# Editing a minibinder against an archaeal VapC9 protein

The target was an archaeal VapC9 protein containing a PIN-like domain, a fold commonly associated with ribonucleases. Its binding site consisted mainly of helices, together with a loop and a short stretch of strand.

Target sequence: MEKIILDTNFLMIPVQFNVDIYSEIDRLFPGSHRLFTLDKCVREINGLIARGGKEKKQASLALQLYLHFNVQVLETKHAKNADDALVKLAQEGYRIATMDAVLRKRIRAAHGLLLTMRQKKYLILD

The starting design was an 83-residue minibinder that faced this site with two helices.

Starting sequence: GRDDDDDDRDREREILERQMRLLRLMMRPIVAFIAALQRELRQAPPDDPEKRKELIEGIKDLAEYKAELQKEYEEVEAELEQQ

The two are predicted to dock like this:
Amino acid sequence: MEKIILDTNFLMIPVQFNVDIYSEIDRLFPGSHRLFTLDKCVREINGLIARGGKEKKQASLALQLYLHFNVQVLETKHAKNADDALVKLAQEGYRIATMDAVLRKRIRAAHGLLLTMRQKKYLILD
Amino acid sequence: GRDDDDDDRDREREILERQMRLLRLMMRPIVAFIAALQRELRQAPPDDPEKRKELIEGIKDLAEYKAELQKEYEEVEAELEQQ
């Protein structure tokens, strides 16, 4: 069973690029899988809502989509920031969905599993 | 080959169909948001004109955003029909 953590930018992909990451994850992992995000990532989305304008509308929709697709929230009380938590969870067997090049390099160095988006169109295993 | 070209067309069509489903999923919550603001506007006290203005502007902004998503939906639908 694959446990997949979506970072903030991944949660925003459907509203920013009109890419259905949830259907793509079903395609890549047709067996059993489970979706997560971090409490820190939800906090970042709430910060985008507070900015107003287009970011508020997109972030509000991204929240509704993750609720619709039953993404579970992981509490990360001991981590200093979201990236540190994601690297630690990658070492615990979670696959990390992120487009951030610096974070991807850190996760590879920790021998973690990745999921990313290619060409703003589809997801690939990295 | 020919099988590779058919697979690419099937994949492209599937991407377009998923985009249309996603756009419908995004528009549904916007309708609910508008309805909630309309209820709040009907219940707002008449002596708070700044609150009423905020609600009216919010409804307008959401309706415009939904119209943008609807237009994108129709564009993807037209592209799919050309496949």
């Amino acid at each position: 069973m694959e446990k997949i953590i979506l970072d903030t930018n991944f949660l925003m992909i459907p509203v920013q690029f009109n890419v259905d990451i949830y259907s793509e994850i079903d395609r890549l992992f047709p067996g059993s899988h489970r979706l997560f995000t971090l409490d820190k990532c939800v906090r970042e989305i709430n910060g985008l809502i507070a900015r107003g304008g287009k970011e508020k509308k997109q972030a509000s929709l991204a929240l509704q989509l993750y609720l619709h697709f039953n993404v579970q929230v992981l509490e990360t009380k001991h981590a200093k920031n979201a990236d540190d938590a994601l690297v630690k969870l990658a070492q615990e067997g979670y696959r990390i969905a992120t487009m951030d090049a610096v974070l991807r390099k850190r996760i590879r160095a920790a021998h973690g599993l990745l999921l990313t988006m290619r060409q703003k169109k589809y997801l690939i295993l990295d | 080959g020919r099988d590779d070209d058919d697979d690419d067309r099937d994949r492209e069509r599937e991407i377009l169909e998923r985009q249309m489903r996603l756009l419908r999923l995004m528009m549904r919550p916007i309708v609910a948001f508008i309805a909630a603001l309309q209820r709040e506007l009907r219940q707002a006290p008449p002596d708070d004109p700044e609150k009423r203005k905020e609600l009216i502007e919010g409804i307008k902004d959401l309706a415009e955003y939904k119209a943008e998503l609807q237009k994108e939906y129709e564009e993807v639908e037209a592209e799919l029909e050309q496949q």

All structures and outcomes described here were computed, and none was confirmed by experiment. Each design was made from the current lead, the best design up to that point, and compared with it. Edits always refer to the binder.

## The charged edge and the helical face

The first design combined R11H and Q19E in the first helix, and its computed binding was weaker than the starting design's. Binder Arg11 had formed a salt bridge with target Glu24 while lying against the like-charged Arg27, and binder Gln19 had hydrogen-bonded to the backbone of target Asn18. Histidine is shorter than arginine and mostly neutral, while glutamate cannot donate a hydrogen bond. The variant could not be placed reliably, so neither explanation could be checked.

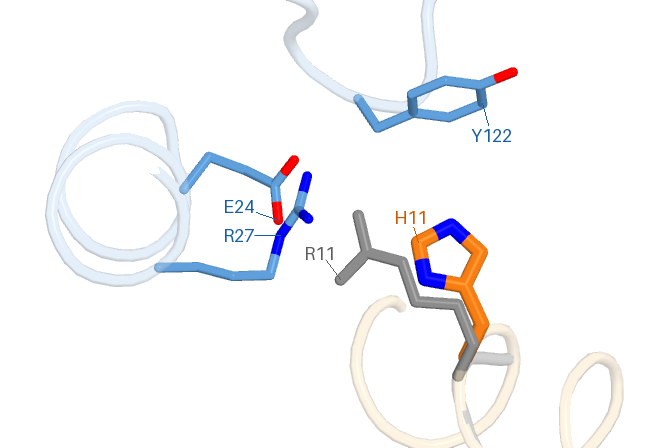
R11H, overlaid on the earlier pose near target Glu24, Arg27 and Tyr122, with the old side chain gray, the new one orange and target residues blue. Here and below, any dashes link polar atoms that lie close in one sampled model; some don't hold up in repeat predictions, and the text doesn't count them.

Next, I30W altered the first helix, and the predicted grip loosened. Binder Ile30 had rested against target Leu61. Tryptophan is also hydrophobic, but its rigid rings may have needed more room than this spot offered. With the variant's position uncertain, crowding remained a guess.

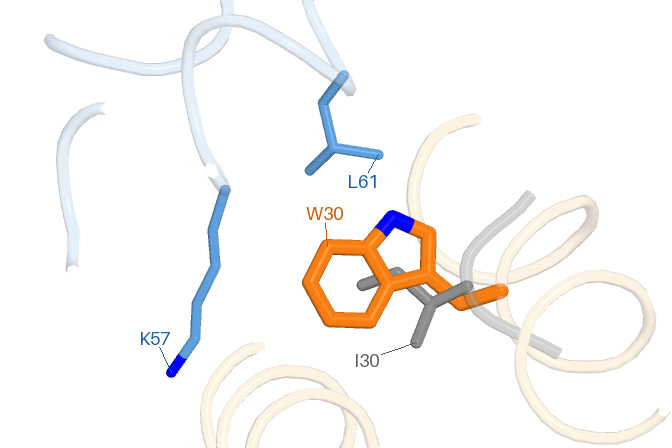
I30W, overlaid on the earlier pose beside target Lys57 and Leu61.

According to the prediction, R18Y with Y65Q made the binder worse at holding the target. Binder Arg18 had touched target Ser23 and paired with Glu24, close to Arg27. On the second helix, binder Tyr65 had lain against target Lys57 and Leu61. The edits put a bulky ring in a polar area and removed one from a partly hydrophobic area. No dependable pose emerged, and either edit could have been responsible.

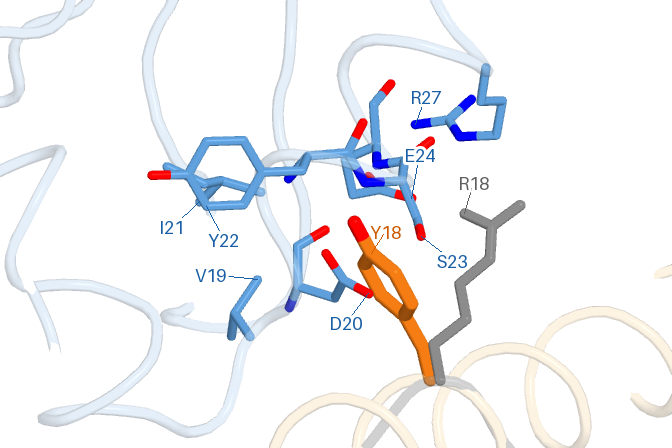
R18Y, overlaid on the earlier pose near target Asp20, Ser23, Glu24 and Arg27.

The design with L25T and L69R, one edit in each helix, was expected to bind less avidly than the current lead. Binder Leu25 had packed against target Phe69, whereas binder Leu69 only grazed target Leu61. Both replacements traded hydrophobic surface for polarity, a plausible cost beside nonpolar partners, although the modelled complex was too uncertain to show it.

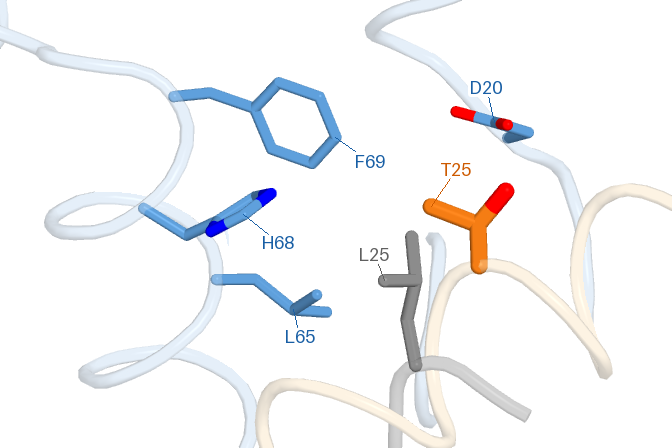
L25T, shown with target Asp20, Leu65, His68 and Phe69.

Once R18Q was introduced alone, the design became a far tighter binder in the prediction. Binder Gln18 kept the contact with target Ser23 and replaced the salt bridge to Glu24 with a hydrogen bond. It also removed a positive charge from beside target Arg27. A slim, neutral side chain could apparently engage the acid without being repelled by the neighbouring base. Tyrosine had also removed the charge, but was bulkier and came with another edit. R18Q was carried forward as the current lead.

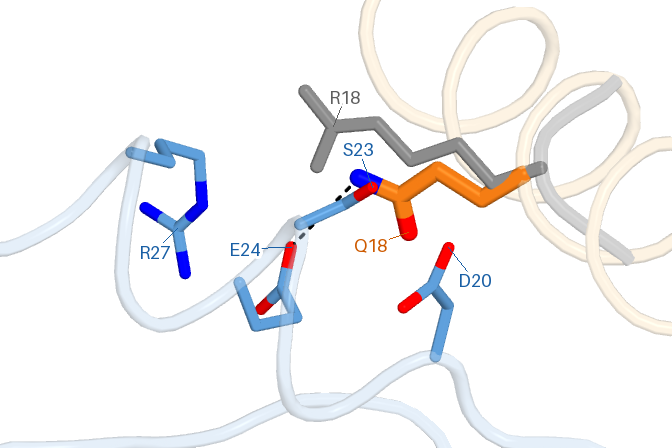
R18Q, shown with target Asp20, Ser23, Glu24 and Arg27.

For I15L, predicted binding moved in no clear direction. Binder Ile15, in the first helix, had made no steady contact with the target, and leucine merely brushed target Glu24, Lys121 and Tyr122. Rearranging a hydrophobic side chain at the fringe seemed to matter little, and the current lead stayed.

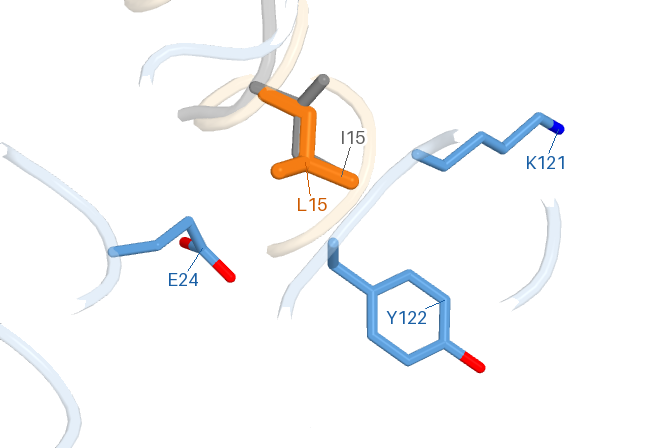
I15L, shown with target Glu24, Lys121 and Tyr122.

## Where both helices meet the target

Computed binding for L25R with D61Y was much weaker. In the current lead, binder Leu25 lay against target His68 and Phe69, and binder Asp61, on the second helix, just reached target Lys57. Arginine brought charge to an aromatic patch, while tyrosine removed an acid near a lysine. Both were plausible liabilities, but the variant had no trustworthy placement and the edits could not be separated.

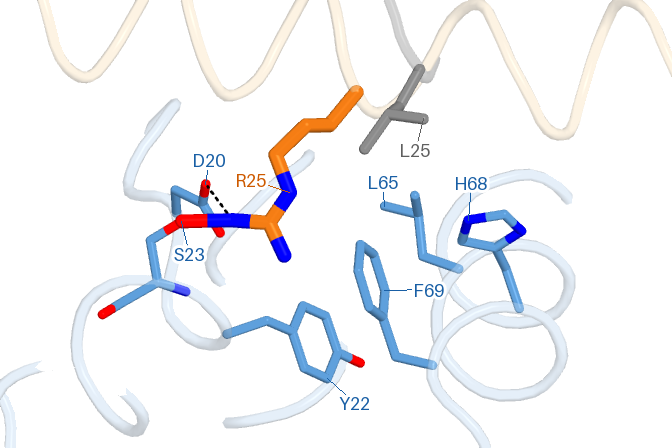
L25R, shown with target residues including Leu65, His68 and Phe69.

The binder was then altered by I15L and Y65W together, and its modelled grip tightened. Binder Leu15 again only skimmed the target. Binder Trp65 kept the tyrosine's contacts with target Lys57 and Leu61 and extended to Val15 and Gln58, although binder Leu22 lost touch with target Leu65. Since I15L alone had made little difference, the gain probably came from the broader tryptophan ring covering more surface. Both edits entered the current lead.

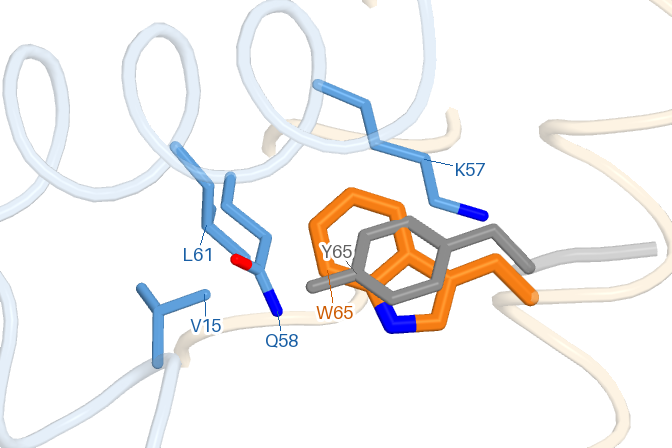
Y65W, shown with target Val15, Lys57, Gln58 and Leu61.

## The polar rim

The prediction for R11K was a binder far worse at holding the target. Binder Arg11 had paired with target Glu24 and lain against Arg27, whereas lysine rested on target Tyr122 instead. Binder Leu23 also lost target Asn18, and the salt bridge between binder Asp61 and target Lys57 disappeared. Charge alone was evidently insufficient. Arginine's reach and flat tip, which neither lysine nor histidine reproduces, may have helped seat the helix.

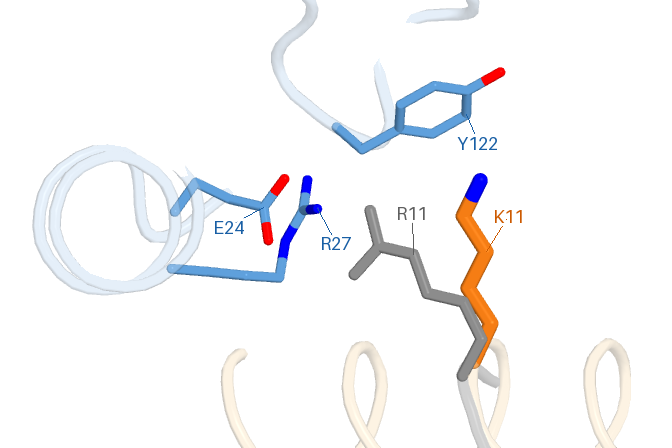
R11K, shown with target Glu24, Arg27 and Tyr122.

With R11K and L23E combined, the binder was expected to bind much less avidly than the current lead. Besides giving up the arginine beside target Glu24, this design replaced binder Leu23, which had packed against target Asn18, with an acid. Its pose was unresolved. R11K alone had already produced a large predicted loss, so little could be learned about L23E.

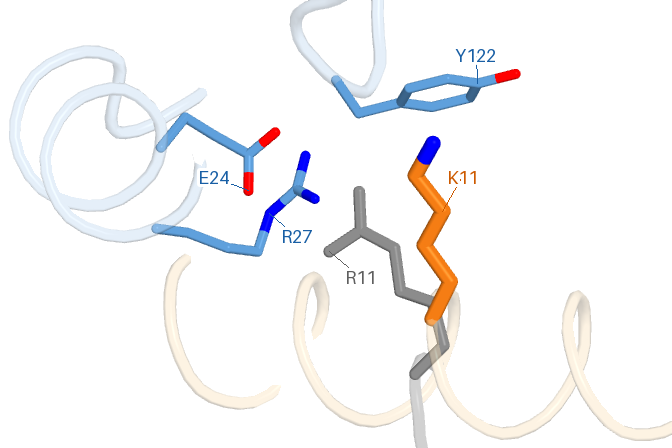
R11K in the design that also carried L23E, shown with target Glu24, Arg27 and Tyr122.

Once Q19H and D61E were introduced, the design became a much weaker binder in the model. Binder His19 touched target Asn18, as glutamine had. Binder Glu61, however, barely reached target Lys57, with which aspartate had formed a salt bridge. Elsewhere, binder Leu23 lost target Asn18, and binder Leu25 and Met26 lost target Leu65. These modest chemical changes may have shifted the fit as a whole, though neither could be blamed individually.

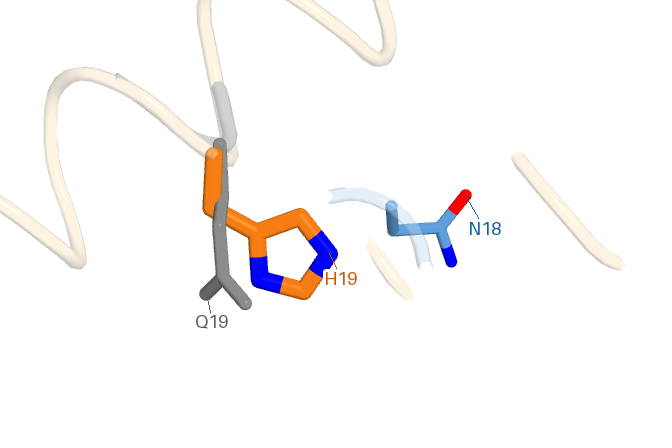
Q19H, shown with target Asn18.

## The hydrophobic centre

For F33Y, the direction of predicted binding was downward. Binder Phe33, in the first helix, had covered target Ser60, Leu61 and Gln64. Tyrosine hydrogen-bonded to Gln64 but gave up that packing. Binder Leu22 regained target Leu65, yet binder Pro29 lost target Gln64, binder Trp65 lost target Val15, and binder Asp61 lost its salt bridge. Accommodating the hydroxyl seemed to cost more than its hydrogen bond returned.

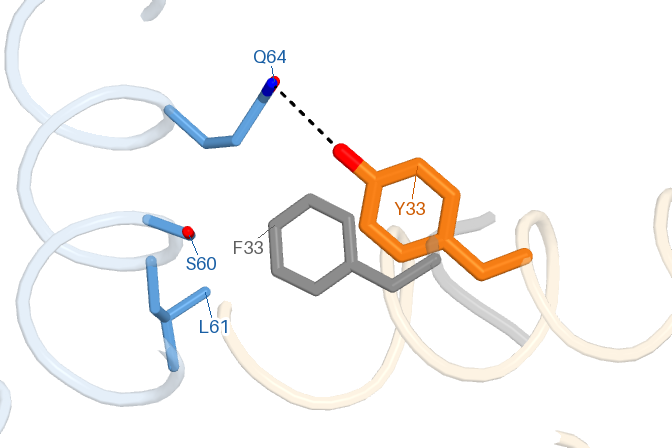
F33Y, shown with target Ser60, Leu61 and Gln64.

One helical turn away, P29I altered the binder and strengthened its computed grip. Binder Pro29 had touched target Leu61 and Gln64. Isoleucine kept both and added target Leu65, which binder Leu22 also regained. The larger nonpolar side chain probably filled this surface better. Replacing proline also restores a backbone hydrogen-bond donor, which may have steadied the helix. This design became the current lead.

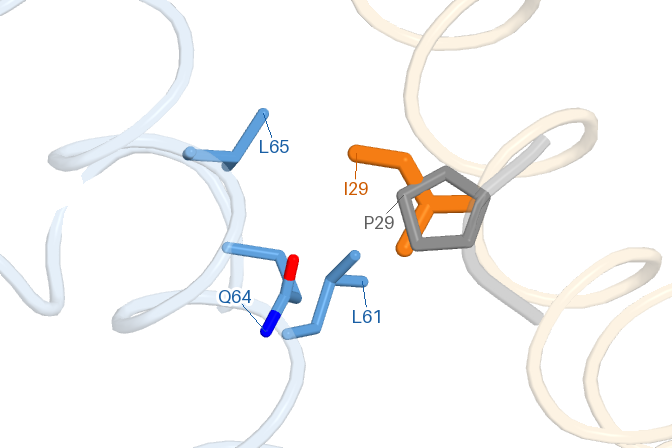
P29I, shown with target Leu61, Gln64 and Leu65.

According to the prediction, L22I left the binder about as good at holding the target as before. Binder Leu22 had nestled among target Pro14, Asn18, Val19, Asp20 and Leu65. Isoleucine, which branches closer to the backbone, retained only Pro14 and Asp20. Meanwhile, binder Arg11 recovered contacts with target Glu24 and Arg27 that had lapsed in the current lead, and binder Leu15 settled against target Tyr122. Gains and losses may have cancelled, and the edit was not kept.

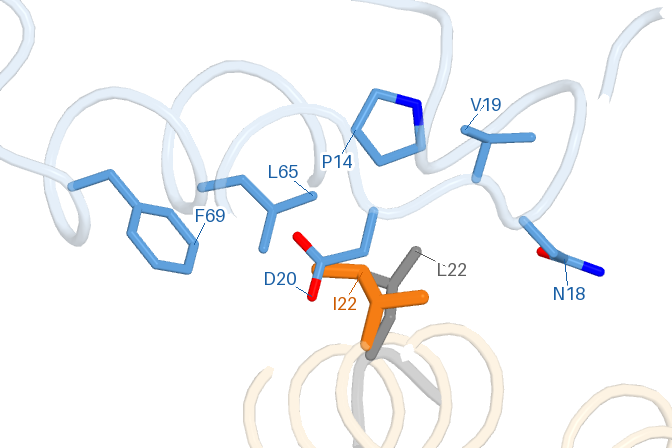
L22I, shown with target Pro14, Asn18, Val19, Asp20, Leu65 and Phe69.

The design carrying L25N and M26Y was expected to bind far less avidly than the current lead. Binder Leu25 had packed against target Leu65, His68 and Phe69, and binder Met26 against target Val15, Leu61 and Leu65. Asparagine offers little hydrophobic surface, and tyrosine lacks methionine's ability to bend around neighbours. Either could have disrupted the centre, but the prediction gave no convincing arrangement to inspect.

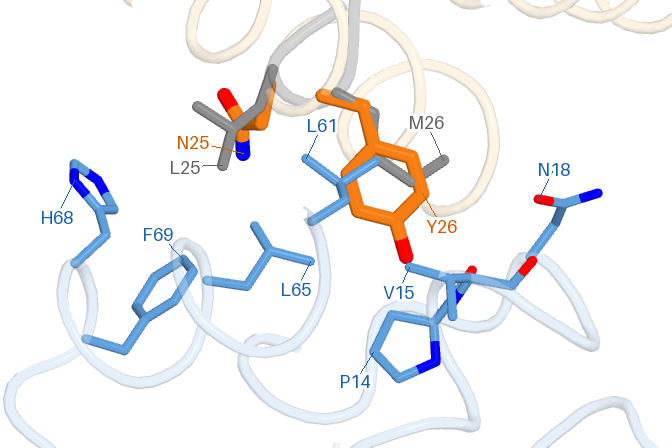
M26Y and L25N, shown with target residues including Val15, Leu61, Leu65, His68 and Phe69.

## The loop and the second helix

With Q19E and L62Y in place, the design was neither clearly tighter nor weaker in the prediction. Binder Glu19 touched target Asn18 but lost glutamine's hydrogen bond to its backbone, and binder Glu72 lost its hydrogen bond to the same residue. Binder Tyr62 reached target Lys57, whereas leucine had made no lasting contact. Binder Arg11 also gained target Glu24 and Arg27, and binder Ile30 gained target Leu61. The exchanges appeared to balance, and the current lead remained.

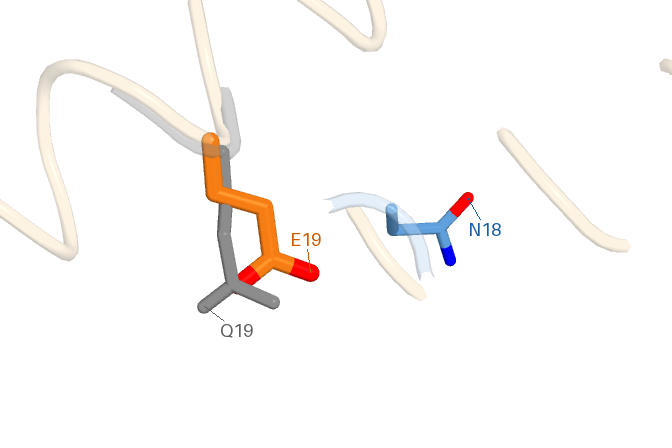
Q19E in the design that also carried L62Y, shown with target Asn18.

For Q19E alone, computed binding again showed no clear direction. The hydrogen bonds from binder positions 19 and 72 to target Asn18 were lost as before, along with the contact between binder Trp65 and target Val15. Binder Leu15 gained target Tyr122, and binder Ile30 gained target Leu61. Those hydrogen bonds thus seemed dispensable, and L62Y appeared to have added little. The result also cast suspicion on R11H in the first design, although the background had since changed. Q19E was not kept.

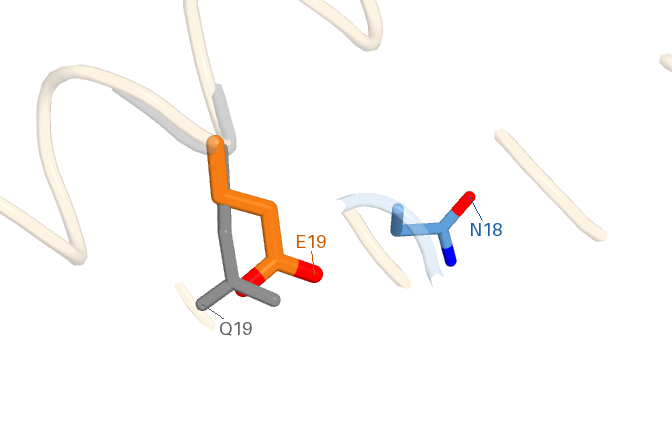
Q19E as a single edit, shown with target Asn18.

## The resulting interface

The best design overall carried I15L, R18Q, P29I and Y65W. Its interface was modelled with confidence, and it was predicted to bind far better than the starting design.

Final sequence: GRDDDDDDRDRERELLEQQMRLLRLMMRIIVAFIAALQRELRQAPPDDPEKRKELIEGIKDLAEWKAELQKEYEEVEAELEQQ

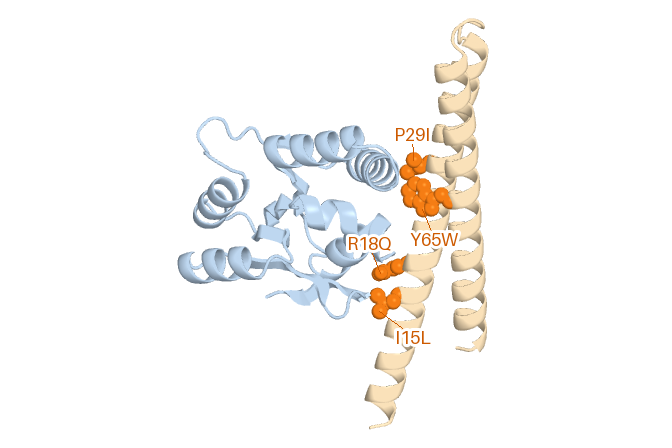
The whole final complex, with the target pale blue, the binder pale orange and side chains that differ from the start as orange spheres.

The predictions favored a continuous hydrophobic face over target Val15, Leu61, Leu65 and Phe69, supplied by binder Leu25, Met26, Ile29 and Phe33, with the broad ring of Trp65 alongside. Binder position 22, against the target loop, accepted leucine or isoleucine. Tryptophan at binder position 30 and tyrosine at 33 were disfavored. So was every design with a polar or charged residue at 25, although each also contained another edit.

At the rim, the predictions favored neutral glutamine at binder position 18, where target Glu24 and Arg27 lie close together. They favored keeping binder Arg11 over lysine, even though its final contacts did not explain that preference. Binder Asp61 paired with target Lys57, and both designs replacing it fared much worse, again alongside other edits. Binder position 15 tolerated leucine or isoleucine, and position 19 glutamine or glutamate. Overall, the models favored well-fitted nonpolar side chains in the centre and, at its edge, polar side chains suited to all the nearby charges.